Q: The target is endoribonuclease YbeY from the Patescibacteria group: MAKSVNKKNFEILNKTKTNSSIDELVFADVKSAVLGNDYELSLVIVGKNEIRRLNKSYRNVDEATDILSFTVSGKEGEIFLCPEIALKEAPRFGRNYDNFMKFLFIHGLTHLKGFEHSSKMESEEKKTRKKFRV

The starting nanobody, numbered sequentially along its chain, is: QVQLQESGGGLVQAGGSLRLSCKASGITLSKLLVTWYRQAPGKERELVALITRLGRPITVDSVKGRFTISRDNVQNTVYLEMNNLKPEDTAVYYCNAVGKSSLENYWGQGTQVTVSS

The predicted pose of the binder on its target:
Amino acid sequence: MAKSVNKKNFEILNKTKTNSSIDELVFADVKSAVLGNDYELSLVIVGKNEIRRLNKSYRNVDEATDILSFTVSGKEGEIFLCPEIALKEAPRFGRNYDNFMKFLFIHGLTHLKGFEHSSKMESEEKKTRKKFRV
Amino acid sequence: QVQLQESGGGLVQAGGSLRLSCKASGITLSKLLVTWYRQAPGKERELVALITRLGRPITVDSVKGRFTISRDNVQNTVYLEMNNLKPEDTAVYYCNAVGKSSLENYWGQGTQVTVSS
Repeated sequence: MAKSVNKKNFEILNKTKTNSSIDELVFADVKSAVLGNDYELSLVIVGKNEIRRLNKSYRNVDEATDILSFTVSGKEGEIFLCPEIALKEAPRFGRNYDNFMKFLFIHGLTHLKGFEHSSKMESEEKKTRKKFRV
Repeated sequence: QVQLQESGGGLVQAGGSLRLSCKASGITLSKLLVTWYRQAPGKERELVALITRLGRPITVDSVKGRFTISRDNVQNTVYLEMNNLKPEDTAVYYCNAVGKSSLENYWGQGTQVTVSS
């Protein structure tokens, strides 16, 4: 499949030594559908210890988490995603790993779009999940 | 061949300042996620600060307000400006750069920072 990464403005960077097993083409399509091609997004795959330190620094919570989202501007954002934590949490949501990673990514994108945690945010997430069979 | 070269470490008294540099050759740092790590004797290596491809600086709580990470795209160099240094900041500091490919994971050899009381 020929595609231009610059047209989607989406980078995936893996800081871990393991394969995240994510479908990068699907993730790119989801990002474009939620944020548009002009939004500059970095998705960084990190380990448990590093996301814990980031979570403490930014949310003052000293524990590992599955995902963190950072707005840089109205057109720029960053998502940190921890597969190790996501794998542990997926059963609590009745989802397998692949599905839960997409679930988390959609959640992070919806947050970056400017929605606060609300019924409005949940509705937007549900629309996106339905579109991508998540 | 890709190389990351750290410099700027040394011995400094508590309350002092140092600026570490991570200069790259063979690769463009502005296309990578660049992280400063440190490792004190007998401890695990720990994240200190990172700068994303989009230029967002992120520091951990223990150095917030004292350390600043920045990038100079012309010099192809990432800096760690360390102020108000404390003895607990004593460590070997490492620069790490990560790209899209699993093969794009580069480390420098480290630079020693020693803060005397």

A: All structures and binding effects here are predictions, not measurements.

Q: In what direction, if any, would Arg56 to Lys plus Ile58 to Met, in the binder's CDR2 loop, move binding?

A: Downward, by prediction. Neither design has a reliable placement on the target, so contacts cannot explain why. The start remains the parent sequence, the best design so far.

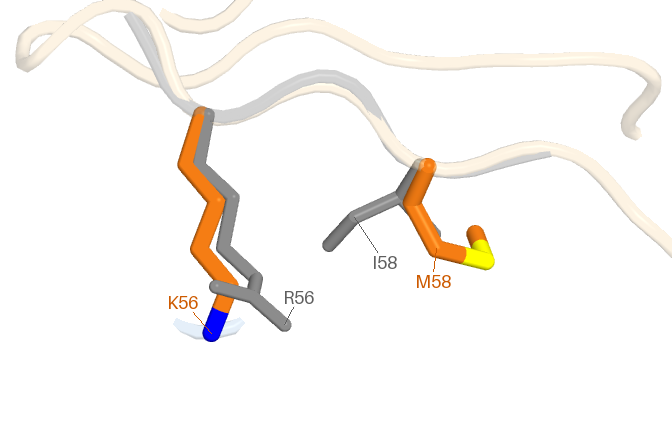
Arg56 to Lys and Ile58 to Met, superimposed, with old side chains gray and new ones orange; target residues, blue elsewhere, are too distant to draw. Here and below, any dashes link polar atoms that lie close in one sampled model; the discussion ignores those that don't recur across predictions.

Q: Does Thr59 to Asp, in CDR2, compromise binding relative to the parent sequence?

A: Yes, it is predicted to. It adds a negative charge, but its partners are uncertain.

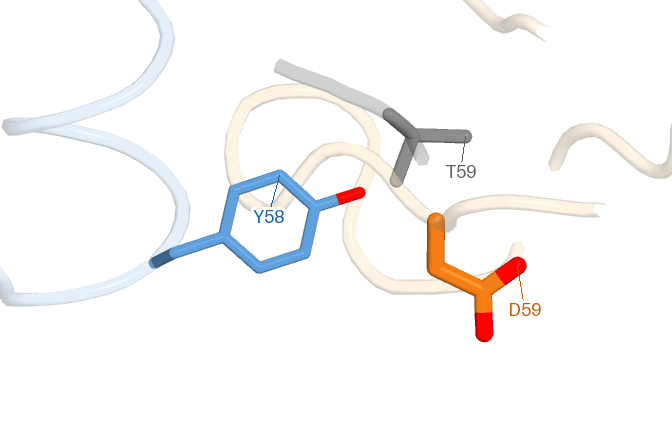
Thr59 to Asp, with target Tyr58.

Q: Assume Pro57 to Ile and Ile58 to Met are introduced in CDR2. Is binding predicted to drop?

A: Yes. Losing proline's ring may loosen the loop, though there is no dependable pose to check.

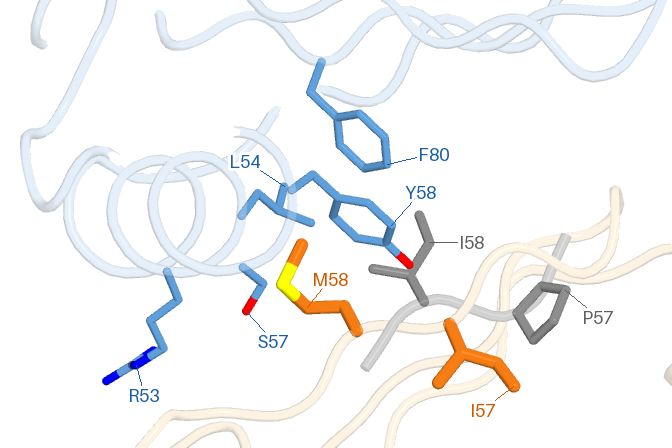
Pro57 to Ile and Ile58 to Met, with target Leu54, Tyr58 and Phe80.

Q: How's binding affected by Pro57 to Ile alone?

A: Negatively, in the model. Placement stays unclear, but replacing this proline carries a cost by itself.

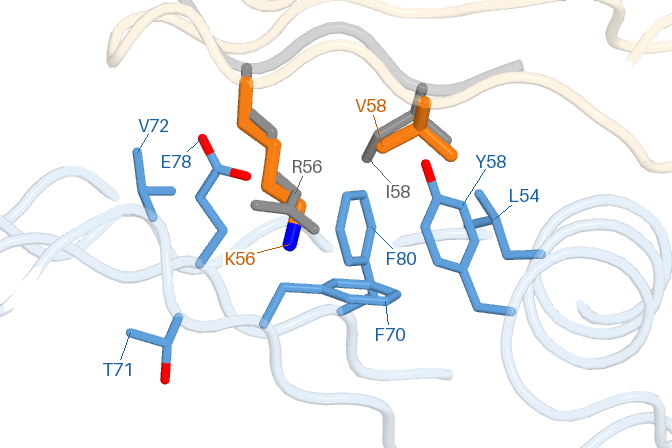
Arg56 to Lys and Ile58 to Val, with target Phe70, Val72 and Phe80.

Q: Would Pro57 to Ile alone be a step backward?

A: Yes, predicted binding worsens, as it also does with the preceding CDR2 variant, Arg56 to Lys plus Ile58 to Val. That pair keeps the charge while shortening both side chains. Neither variant has a trustworthy pose to explain the loss, and neither is kept.

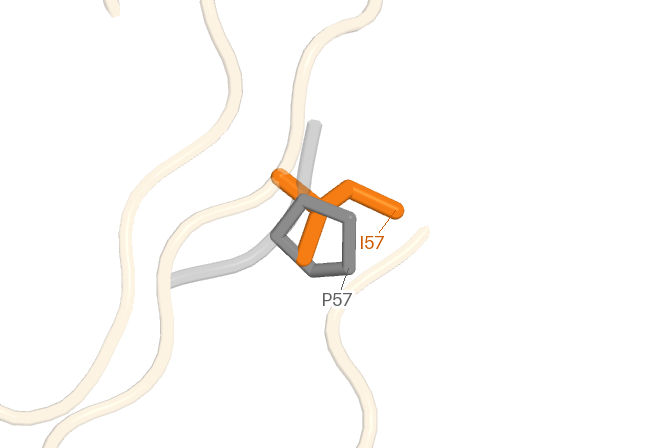
Pro57 to Ile, with no target residue near enough to draw.

Q: Which way, if any, would the binder's Leu54 to Ile, in CDR2, move binding?

A: Downward, the model says. The side chain's branch moves nearer the backbone, but its surroundings are unresolved.

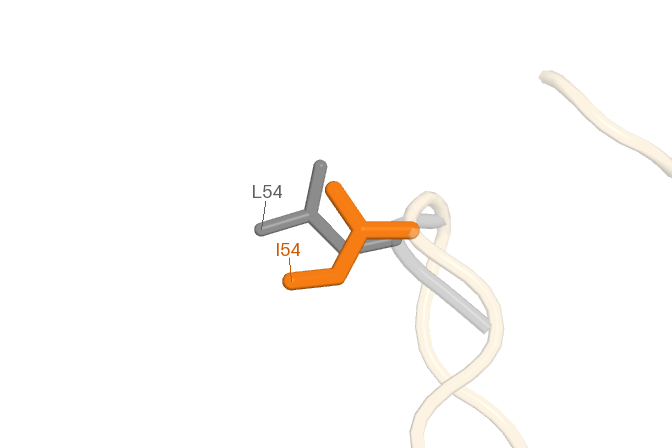
Leu54 to Ile, superimposed, with no target residue near enough to draw.

Q: Does Thr35 to Ile, in CDR1, compromise binding?

A: Yes, computed binding weakens. Losing a hydroxyl that can hydrogen-bond may matter, though no partner can be assigned here.

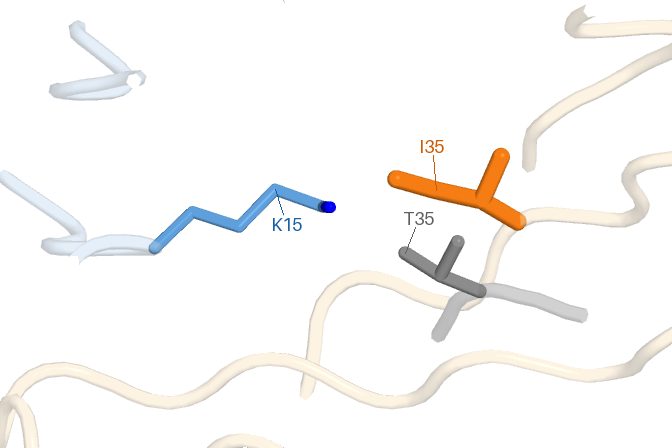
Thr35 to Ile, with target Lys15.

Q: Assume Arg56 to Ser is introduced in CDR2. Is binding predicted to drop?

A: Yes. Both length and positive charge go, and the uncertain pose cannot tell us which matters.

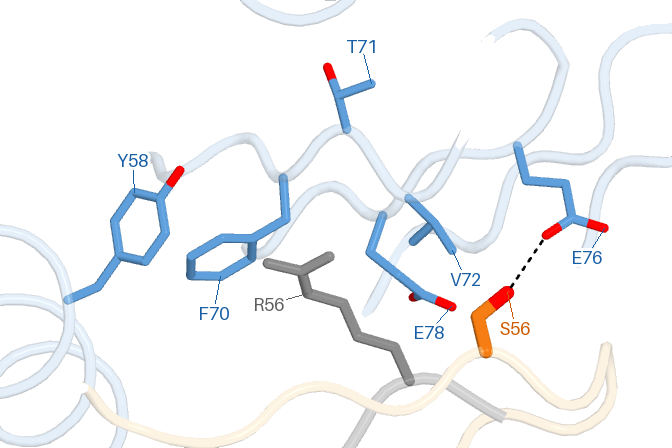
Arg56 to Ser, with target Phe70, Val72 and Glu78.

Q: How's binding affected by Val98 to Phe plus Lys100 to Leu, in CDR3?

A: Negatively, by prediction. The loop becomes more hydrophobic without the binder finding a clear site. The parent sequence is still the start.

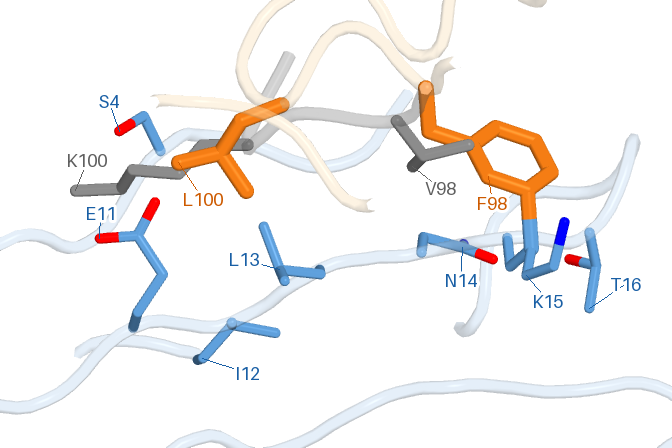
Val98 to Phe and Lys100 to Leu, with target Ile12, Leu13, Asn14 and Lys15.

Q: Would Arg56 to Lys in CDR2 plus Lys100 to Gly in CDR3 be a step backward?

A: No, a predicted step forward, and this becomes the parent sequence. The binder now has a well-defined pose. Its Lys56 rests against target Phe70 and Val72, while its Gly100 grazes target Ile12 and Leu13. Lysine's hydrocarbon stem may suit that nonpolar patch, and glycine may let CDR3 approach the target strand. Lys56 also appears in two weaker variants, which hints at Gly100, but neither mutation is isolated.

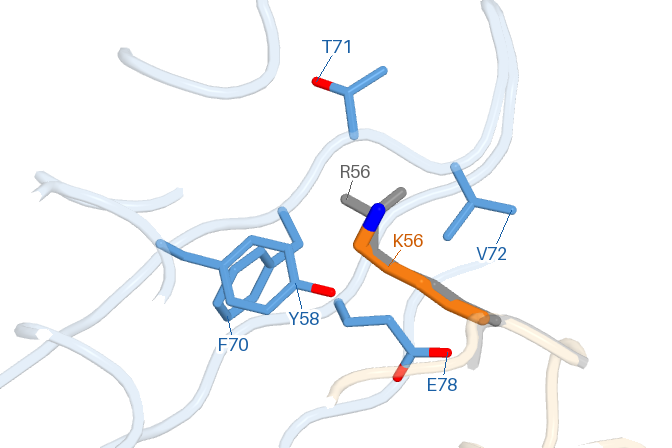
Arg56 to Lys, with target Phe70, Val72 and Glu78.

Q: Binder Thr59 now makes a backbone hydrogen bond to target Ser57. In what direction, if any, would Thr59 to Asp move binding?

A: Downward, in the model, so the parent sequence stays. Asp59 makes the same bond, and the contacts leave the loss unexplained.

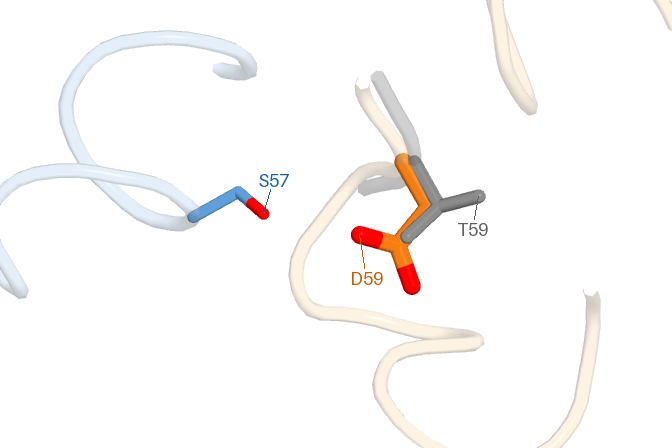
Thr59 to Asp, with target Ser57.

Q: Binder Ile58 lies against target Phe70 and Phe80, beside Thr59's bond to target Ser57. Does Ile58 to Met plus Thr59 to Asp compromise binding?

A: No, it's a large predicted improvement, and both carry forward. Met58 keeps both phenylalanines and also reaches target Leu54 and Tyr58. Asp59 keeps its bond and adds backbone and side-chain hydrogen bonds to target Tyr58. In the binder's framework, Leu47 meets target Leu54, and Lys64 now lies against target Ser57, bonding to its side chain instead of its backbone.

Since Asp59 alone is unfavorable, flexible methionine may fit the aromatic cluster in a way that also positions the aspartate. Met58 is not tested alone.

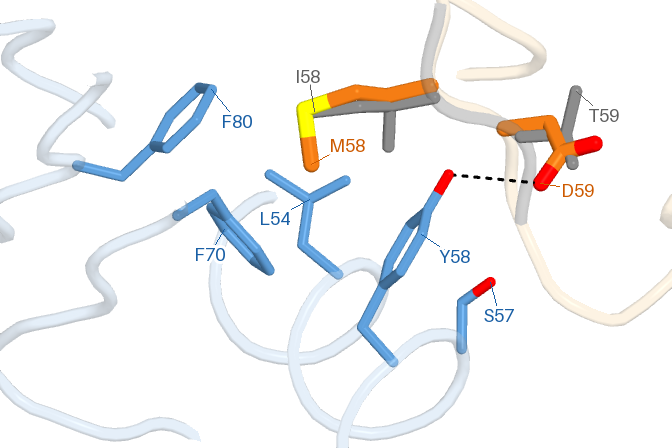
Ile58 to Met and Thr59 to Asp, with target Leu54, Ser57, Tyr58, Phe70 and Phe80.

Q: Binder Leu54 touches target Glu40 and Glu78, and binder Met58 sits in that cluster. Assume Leu54 to Arg and Met58 to Phe are introduced. Is binding predicted to drop?

A: Yes, sharply. Arg54 touches target Leu41, forms a salt bridge with target Glu40 and hydrogen-bonds to target Ser42, but binder Arg53 loses its own bridge to that glutamate. Phe58 trades target Leu54 for Glu78, and binder Lys56 leaves target Phe70. The new arginine may merely displace its neighbor, while the rigid ring may fit less well. Either could be responsible.

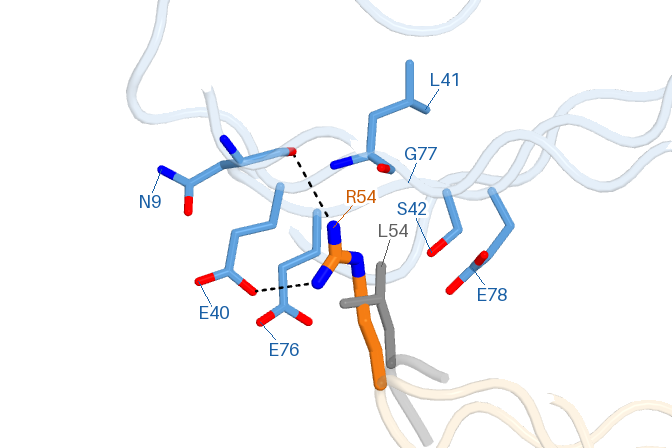
Leu54 to Arg, with target Glu40, Leu41, Ser42 and Glu78.

Q: Binder Met58 contacts target Leu54 and the aromatic cluster, while binder Gly100 brushes target Lys3, Glu11, Ile12 and Leu13. How's binding affected by Met58 to Gly plus Gly100 to Pro?

A: Very negatively, by prediction, and the pose becomes unreliable. Glycine probably leaves the cluster uncovered, while proline restricts the backbone and removes its amide hydrogen. Their effects cannot be separated.

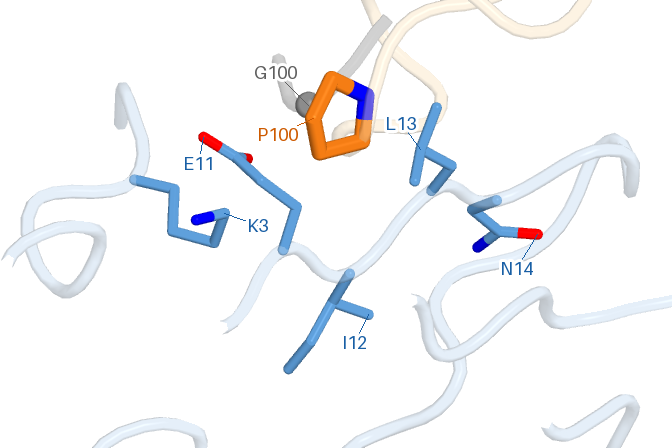
Gly100 to Pro, overlaid on the parent sequence's pose, with target Lys3, Glu11, Ile12, Leu13 and Asn14.

Q: Binder Gly99, in CDR3, lightly touches target Ile12, Leu13 and Asn14. Would Gly99 to Ala be a step backward?

A: No, a step forward in predicted binding, and it joins the parent sequence. Ala99 has no lasting target contact itself. However, binder Arg53 and Val98 now press against target Leu13, and binder Gly100 gains a backbone-to-backbone hydrogen bond with target Asn14. Alanine probably helps indirectly, by limiting the shapes the loop can adopt.

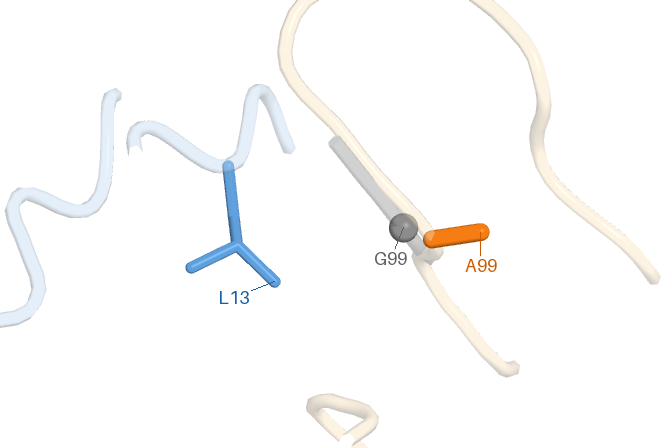
Gly99 to Ala, with target Leu13.

Q: Binder Met58 now contacts target Tyr58, Phe70 and Phe80, and binder Asp59 bonds to target Ser57 and Tyr58. Which way, if any, would Met58 to Ile plus Asp59 to Thr move binding?

A: Downward, the model says. Ile58 touches only target Leu54 and Phe70, and Thr59 keeps just the backbone bond to target Ser57. The earlier framework changes at binder Leu47 and Lys64 also reverse. This suggests that the methionine and aspartate pair helps by engaging target Tyr58.

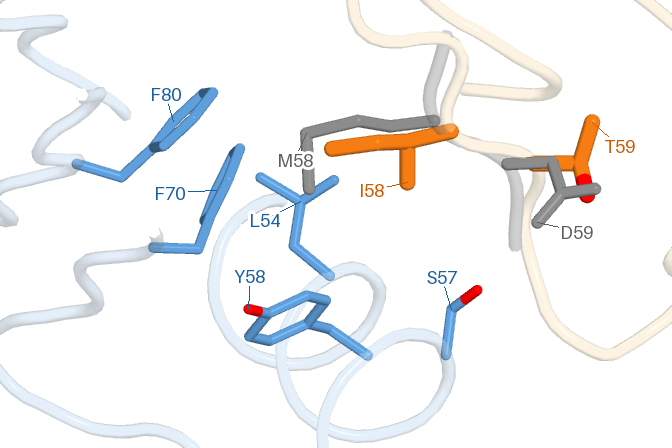
Met58 to Ile and Asp59 to Thr, with target Leu54, Ser57, Tyr58, Phe70 and Phe80.

Q: Binder Leu54 touches target Glu40 and Glu78, with a backbone bond to the latter, and binder Asp59 bonds to target Ser57 and Tyr58. Does Leu54 to Phe plus Asp59 to Thr compromise binding?

A: Yes, it is predicted to. Phe54 spreads onto target Leu41 and Ser42 but loses the backbone bond. Binder Arg53 loses its salt bridge to target Glu40 and its hydrogen bonds to target Leu41 and Ser42. Thr59 keeps both backbone bonds but lacks the side-chain one. The ring may crowd binder Arg53, though the threonine could share the cost.

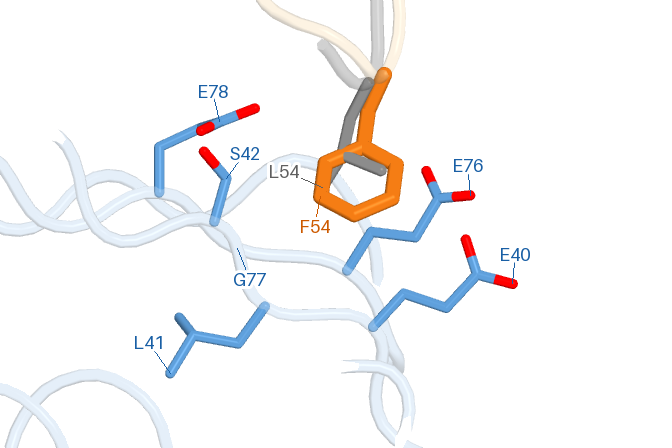
Leu54 to Phe, with target Glu40, Leu41, Ser42 and Glu78.

Q: Which design is best overall?

A: The one carrying Arg56 to Lys, Ile58 to Met, Thr59 to Asp, Gly99 to Ala and Lys100 to Gly. It has a confidently modelled interface and is predicted to bind far better than the start: QVQLQESGGGLVQAGGSLRLSCKASGITLSKLLVTWYRQAPGKERELVALITRLGKPMDVDSVKGRFTISRDNVQNTVYLEMNNLKPEDTAVYYCNAVAGSSLENYWGQGTQVTVSS

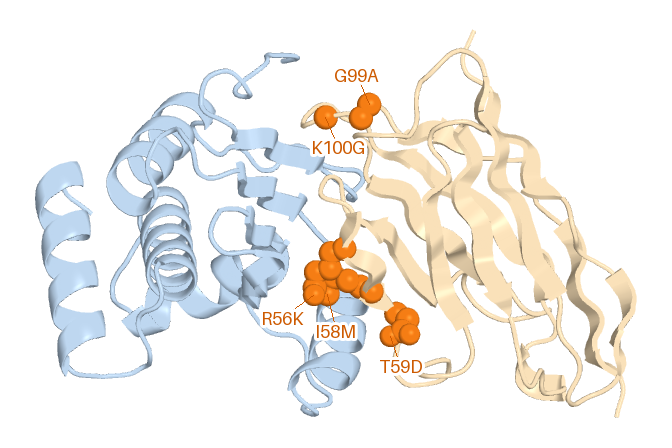
The final complex, with the target pale blue, the binder pale orange and side chains that differ from the start as orange spheres.

Q: What does this target want from a binder?

A: In CDR2, the predictions favor a flexible hydrophobic Met58 against target Tyr58, Phe70 and Phe80, paired with Asp59 hydrogen-bonding to target Ser57 and Tyr58. They also favor the binder's long Lys56 over target Phe70 and Val72, and its moderately sized Leu54, which appears to leave binder Arg53 free to pair with target Glu40. In CDR3, they favor small residues, Ala99 and Gly100, with the backbone at binder positions 100 and 101 bonding to target Asn14 and Ile12.

They argue against arginine or phenylalanine at binder position 54, phenylalanine or glycine at 58, and proline at 100, although each is tested only alongside another mutation. On the starting sequence, they also disfavor isoleucine at 35, 54 or 57 and serine at 56.